# Reading a nanobody interface with thioredoxin, swap by swap

The target, a thioredoxin from Bacteroidia: MLYTNLNHIESAEEYARILNENENVTIICGRMGPLCIPVYRIAEELEQKYSHVKIYDMEYDNPESYFFHALPEVQNLMEIPFTIYYKNGEVVKATAGLQTKNQIIAILDKEFAAPVNA

The starting binder, a nanobody of 125 residues: QVQLVESGGGLVQAGGSLRLACIASGRTISPMPVAWFRQAPGKEREFVAAISGEDGKTYYGESVKGRFTISRDNAKNTVYLQMNRLKPEDTAVYFCAAFVGPVRLIRREEYYTFWGQGTQVTVSS

Modelled complex:
Amino acid sequence: MLYTNLNHIESAEEYARILNENENVTIICGRMGPLCIPVYRIAEELEQKYSHVKIYDMEYDNPESYFFHALPEVQNLMEIPFTIYYKNGEVVKATAGLQTKNQIIAILDKEFAAPVNA
Amino acid sequence: QVQLVESGGGLVQAGGSLRLACIASGRTISPMPVAWFRQAPGKEREFVAAISGEDGKTYYGESVKGRFTISRDNAKNTVYLQMNRLKPEDTAVYFCAAFVGPVRLIRREEYYTFWGQGTQVTVSS
């Protein structure tokens, strides 16, 4: 169980629905440990600034998270959390372990640029 | 938690027919896209056919369109591939696969996370 203010994914079917319905998605898979908590806090802050990105978490030990282990981008996962960035349902970036706020911002800006007024 | 087992492979003469079954266990596959891929020796694995979970829409590789038909029986948690007018170039190991993800990726083998062990289909001339 993750004690965060992020939206939670609890099933494989919910994961599929979110990726079908949303263009820009970030999912953080982890636990409530010292390596994961700073990443959740950064994501909670950035969610307010990146309204065009849907940010979710999912508990690493949830039996329904089995498909994360099968993703090729995380096959060599050494540390949780792993943070996966999806554009139109495709993985465009994945990271493992602790990230800084600036590292996450750089990825969000590169992969999920805000719409430009014409 | 999803296990897929293929059956129905074998040896058949060119022009003949064969029906493959992909039997799933552990979890219902009715909401999942399910696909068949095949790999001949020394070649890359290629997309054959797929069926979506919700609306049952079917998708075919160009080399099998009009000859192969994919179908789903949700009561048996099984997906079938009917292969007609078989040619020697259809000789391959056929794999059943499924994934949890958006349907628009249904042709992309890299997104399939559950795989069967494969069944050999050999078409003699």

The site of interest on the target includes one helical stretch (A12, E13, Y15, A16, R17, L19, N20), another (Y66, F67, A70, P72), the strand residue E90, and the loop residues P63, E64, N88 and G89. Residues are numbered sequentially along each chain, without an antibody numbering scheme.

All structures and outcomes here are model predictions, and none comes from an experiment. Each design makes one swap in the reference, the best binder so far. The first reference is the starting nanobody, which the model cannot place on the target with confidence.

## Design 1

Q: Binder V100, in CDR3, has no known contacts while the pose is uncertain. What does V100H do?

A: It is disfavored by the calculation. The pose stays uncertain with the larger, more polar histidine, so contacts cannot tell us why.

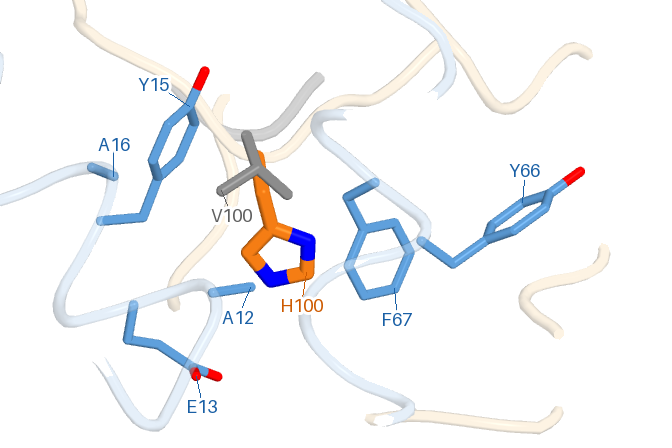
V100H near target A12, Y15, Y66 and F67, with the old side chain gray, the new one orange and target residues blue. The close-ups each come from a single predicted structure, whose polar contacts are dashed; the discussion ignores those that don't recur across predictions.

## Design 2

Q: Binder R104, also in CDR3, has no reliable partner in this reference. How does R104Y, trading positive charge for an aromatic ring, fare?

A: Binding is predicted to be impaired. There is still no dependable placement from which to read a reason.

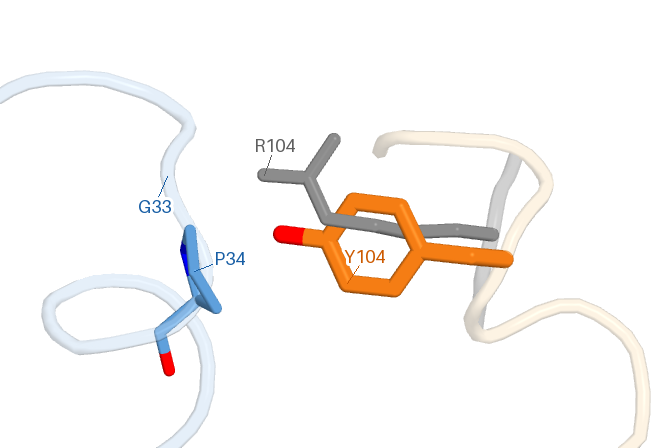
R104Y with target G33 and P34, the old binder laid onto the new pose.

## Design 3

Q: R108Q keeps a polar side chain in CDR3 but removes its charge. The arginine's contacts are as yet unknown. Is that a good trade?

A: The calculation disfavors it, and the binder remains without a settled position.

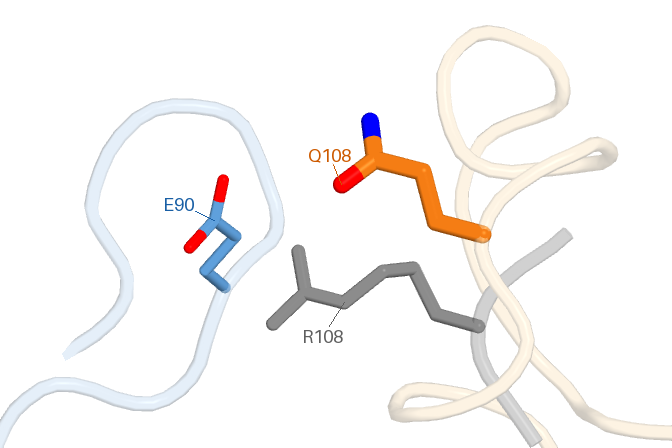
R108Q beside target E90.

## Design 4

Q: Binder F114 sits at the end of CDR3, with no contacts we can trust. What if F114L replaces its ring with a smaller hydrophobic group?

A: The swap is predicted to impair binding. The placement is again too uncertain to explain the loss.

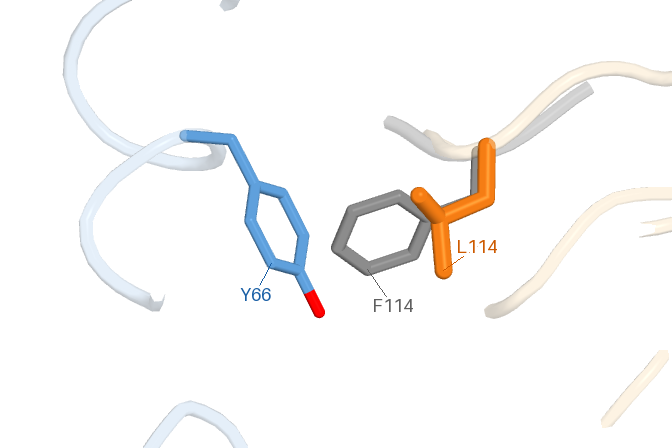
F114L near target Y66, the old binder laid onto the new pose.

## Design 5

Q: Back at binder V100, still without defined partners, what about something small and polar, V100S?

A: Serine is disfavored by the calculation and yields no reliable pose. Both a larger and a smaller polar residue lose to valine, which hints that its hydrophobic character matters.

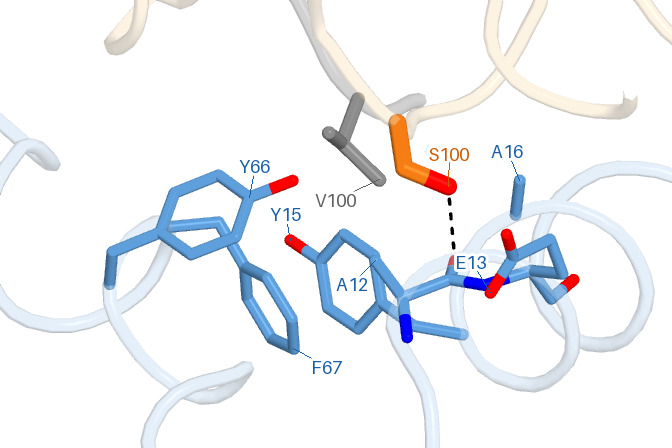
V100S near target A12, Y15, Y66 and F67.

## Design 6

Q: Binder E54, in CDR2, has no established contacts either. What follows when E54I turns an acid into a branched hydrocarbon?

A: Binding is predicted to improve, and the model now places the nanobody with confidence. I54 grazes target A16 and R17. Contact this light explains little, but the methyl group of A16 may suit a nonpolar neighbor better than a carboxylate. E54I enters the reference.

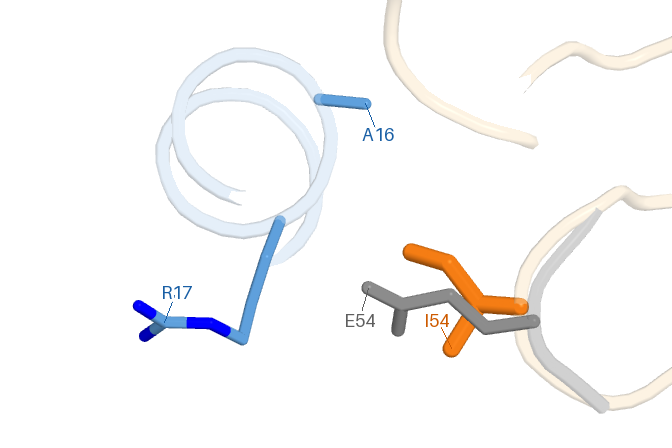
E54I with target A16 and R17, the old binder laid onto the new pose.

## Design 7

Q: Binder R104 now hydrogen-bonds to the backbone of target L19, N20 and N88, and rests against N20 and N88. Can R104K, which keeps the charge, stand in?

A: The calculation disfavors it, and the pose becomes uncertain again. Arginine's guanidinium can reach several backbone carbonyls at once, which lysine does less readily. This reference may depend on that anchoring.

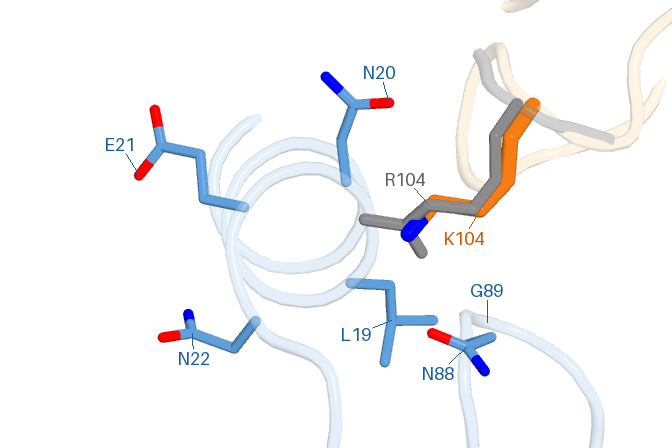
R104K with target L19, N20, N88 and G89.

## Design 8

Q: Binder Y111, in CDR3, lies against target E90. What do you expect from Y111K?

A: This swap is predicted to improve binding. Lysine keeps the contact with E90 and adds a salt bridge, so complementary charge is the likely gain. The reference now carries E54I+Y111K.

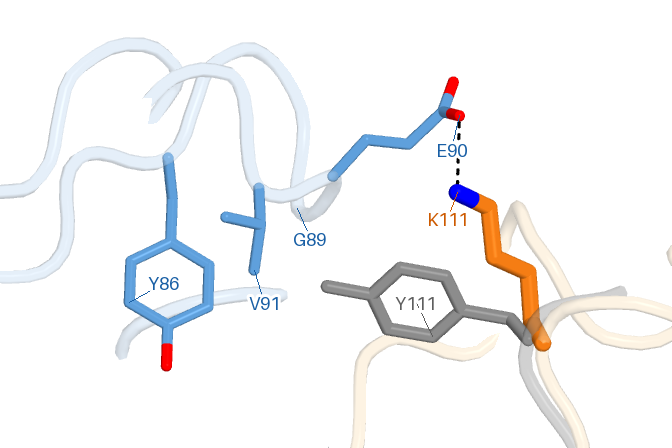
Y111K with target Y86, G89, E90 and V91.

## Design 9

Q: Binder K111 both leans on target E90 and pairs with its charge. How does neutral glutamine compare, in K111Q?

A: It is disfavored by the calculation. Q111 only brushes E90 and the salt bridge is gone, although binder L105 picks up contact with target G89. Lysine beats both tyrosine and glutamine, supporting the inference that positive charge is what counts here.

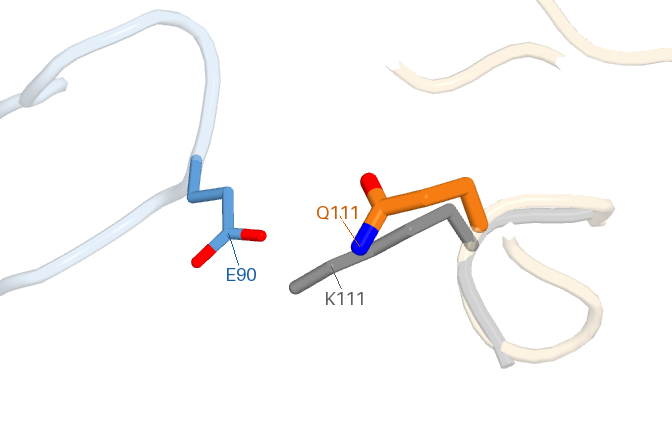
K111Q beside target E90.

## Design 10

Q: In the present reference, binder R104 hydrogen-bonds to the backbone of target L19, N20 and N88 and sits against N88. What does R104K do in this background?

A: Predicted binding is essentially unchanged. K104 lacks those hydrogen bonds but lies against N20 and N88, and binder L105 gains contact with target G89. Perhaps the K111 salt bridge now holds the pose well enough to make arginine less critical. The same swap can fare differently in different backgrounds. The reference keeps R104.

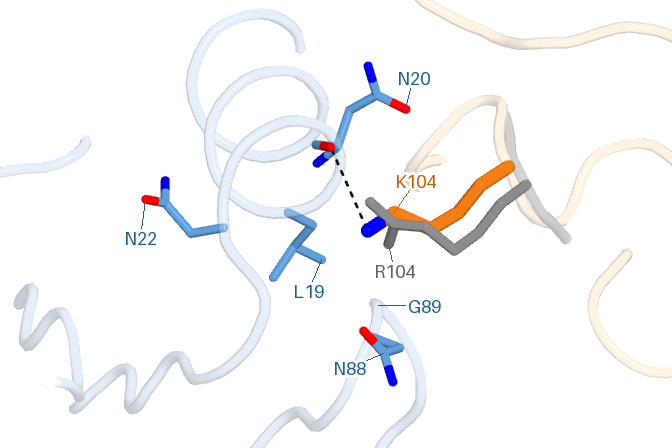
R104K with target L19, N20, N22, N88 and G89.

## Design 11

Q: Binder I54 rests on target A16. What happens with the longer, more flexible side chain of I54M?

A: The calculation rates the two about equally. Methionine reaches target A16, R17 and N20, but the wider contact brings no clear advantage. Either nonpolar side chain seems adequate, and I54 stays.

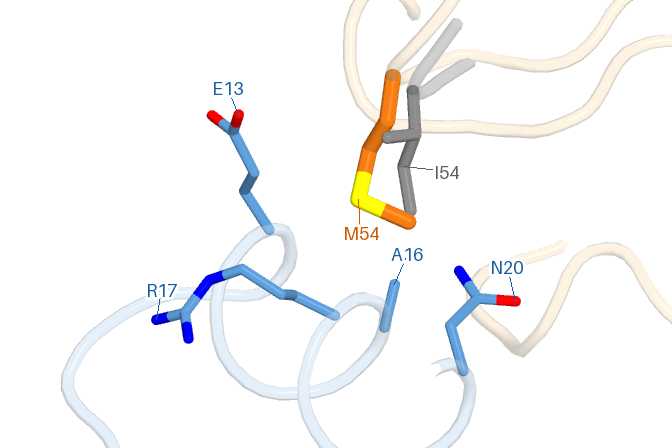
I54M with target E13, A16, R17 and N20.

## Design 12

Q: Binder T28, in CDR1, makes only glancing contact with target Y66. Does T28R change the picture?

A: It leaves predicted binding about where it was. The arginine finds no lasting partner on the target, suggesting that this position contributes little. T28 is retained.

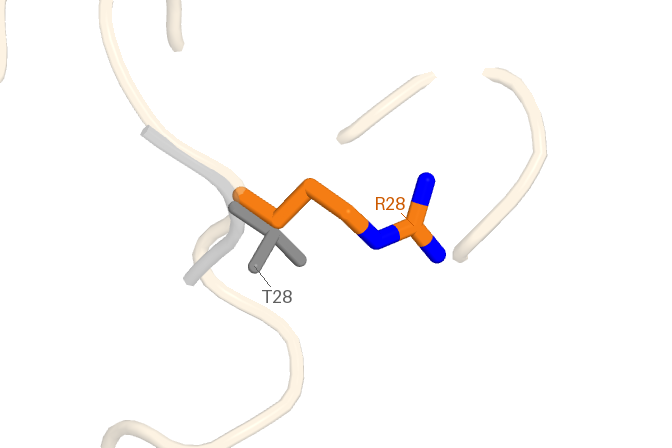
T28R, with no target residue close enough to be drawn.

## Design 13

Q: Binder P33, in CDR1, has no persistent contact with the target. What would you guess for P33N?

A: It is predicted to improve binding greatly. N33 has no persistent contact either, and the only addition is binder I54 meeting target N20, so the contacts do not account for so large an effect. Removing proline frees the backbone and restores its NH group, which might let the loops settle differently. The reference becomes P33N+E54I+Y111K.

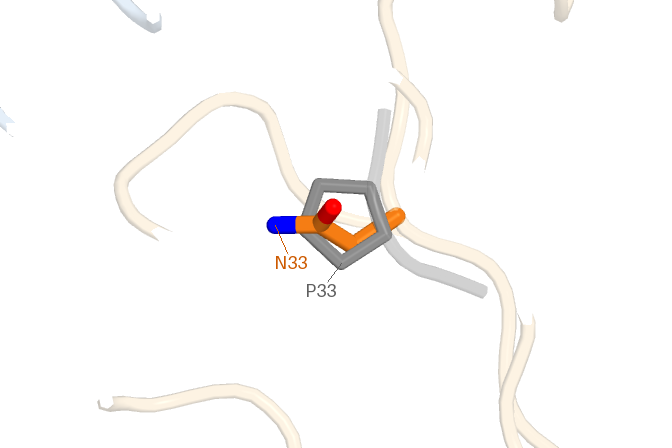
P33N, with no target residue near enough to appear.

## Design 14

Q: Binder P102, in CDR3, nestles against target L19, N20 and G89. How does another proline replacement, P102I, turn out?

A: The calculation disfavors it. I102 keeps N20 and G89 but loses L19. The backbone of binder G101 gains a hydrogen bond to target N20, while binder R104 loses its bonds to the backbone of L19 and N20. The bulky, branched side chain may push the loop out of its best position.

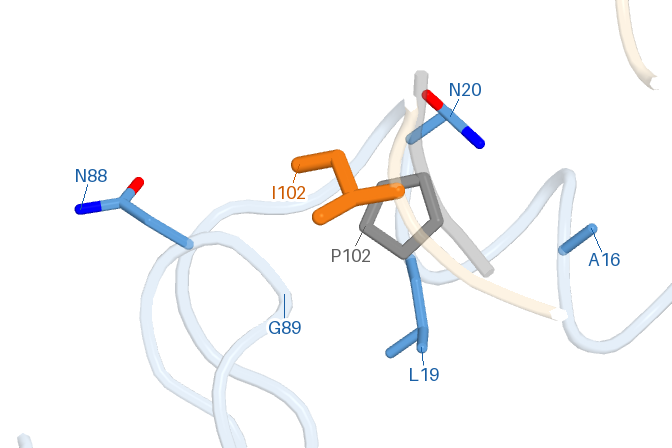
P102I with target A16, L19, N20, N88 and G89.

## Design 15

Q: Binder L105, in CDR3, presses against target E90. What happens when L105G removes the side chain?

A: Binding is predicted to be severely impaired. G105 makes no lasting target contact, and binder R104 loses its hydrogen bonds to the backbone of target L19 and N20. Leucine probably both covers part of E90 and braces the loop, which glycine would leave more flexible.

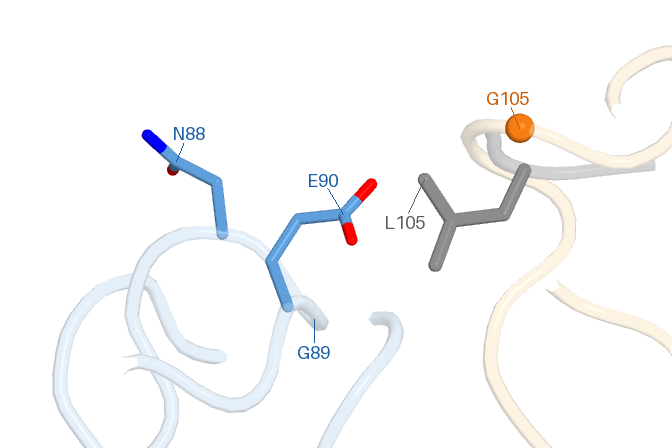
L105G with target N88, G89 and E90.

## Design 16

Q: Binder G101, in CDR3, just skims target Y15 and A16. What does adding a small acid, G101D, do?

A: It is strongly disfavored by the calculation, and the model can no longer place the binder reliably. There may be no room for a side chain here, or the loop may need a backbone shape that only glycine adopts easily.

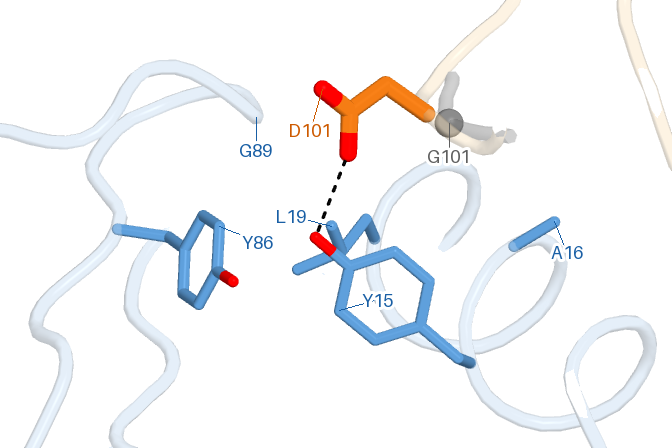
G101D with target Y15, A16, L19, Y86 and G89.

## Design 17

Q: Return to binder P102, set against target L19, N20 and G89. How does P102A fare?

A: Alanine is predicted to improve binding. It touches only L19, while the backbone of binder G101 gains a hydrogen bond to target N20 and binder I54 gains contact with target R17. P102I made that same hydrogen bond and lost, so the bond alone is not enough. More likely, a small residue relaxes the loop without crowding it. P102A joins the reference.

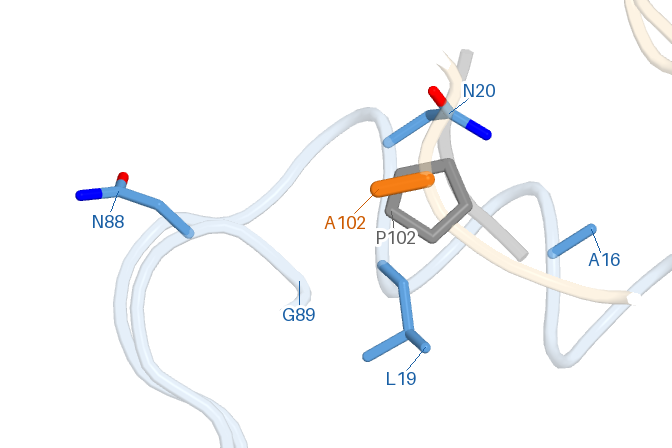
P102A with target A16, L19, N20, N88 and G89.

## Design 18

Q: Binder G101 now hydrogen-bonds through its backbone to target N20. What about placing a large aromatic there, G101W?

A: The calculation disfavors it by a wide margin. Tryptophan keeps the hydrogen bond and spreads over target A12, Y15, A16, Y66 and F67. Binder F99 gains contact with target F67 and A70, and binder A102 with target G89. Yet binder V2 loses target Y66, binder I54 loses target R17, and binder V100 loses target A12.

The ring appears to win its contacts by displacing others. With both aspartate and tryptophan doing so poorly, the position probably needs glycine's small size or backbone freedom.

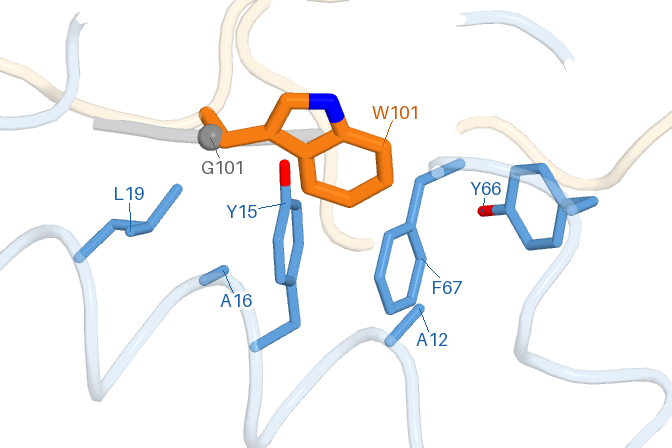
G101W with target A12, Y15, A16, L19, Y66 and F67.

## The best design

Design 17, carrying P33N+E54I+P102A+Y111K, is the best overall. It has a confidently modelled interface and is predicted to bind far better than the start.

Its sequence: QVQLVESGGGLVQAGGSLRLACIASGRTISPMNVAWFRQAPGKEREFVAAISGIDGKTYYGESVKGRFTISRDNAKNTVYLQMNRLKPEDTAVYFCAAFVGAVRLIRREEKYTFWGQGTQVTVSS

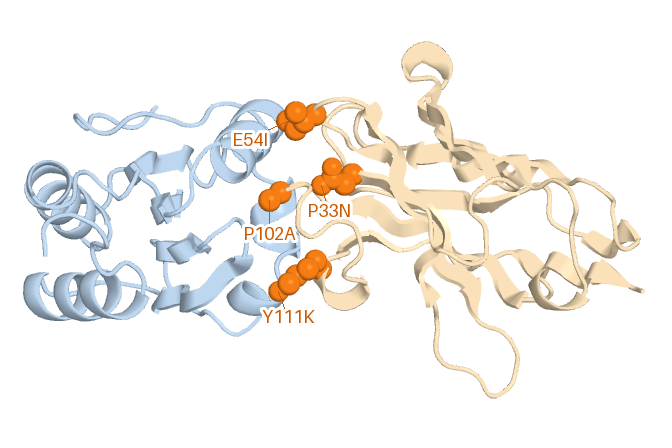
The whole final complex, with the target pale blue, the binder pale orange and side chains that differ from the start as orange spheres.

## What this target wants from a binder

The predictions favor an interface carried mainly by CDR3. Binder V100 fits among target A12, Y15, Y66 and F67, and binder F114 lies on target Y66 and A70, with binder T113 also against A70. A compact hydrophobic residue at 100 and an aromatic at 114 suit this patch, though both were tested only while the pose was uncertain. Binder V2, R27 and M32 also gather around target Y66, with R27 hydrogen-bonding to the backbone of target P63, and binder P31 meets target A12 and E13. None of these last positions was varied.

Near target L19 and N20, the calculation prefers small residues that let the binder backbone approach: glycine at 101 and alanine at 102, with the backbones of G101 and V103 hydrogen-bonding to N20. Binder R104 rests on target N88, and lysine matched it only once K111 was present.

Target E90 is best met with positive charge and side-chain cover, supplied by the salt bridges of binder K111 and R108 and the bulk of binder L105. Beside target A16 and R17, a nonpolar residue is favored at binder position 54, isoleucine and methionine serving about equally. Asparagine is much preferred to proline at binder position 33, despite making no steady contact.

The predictions argue against polar residues at binder position 100, added side chains at 101, branched bulk at 102, glycine at 105, an acid at 54, and losing the positive charges that face target E90. They also caution against choosing a swap simply because it touches more of the target.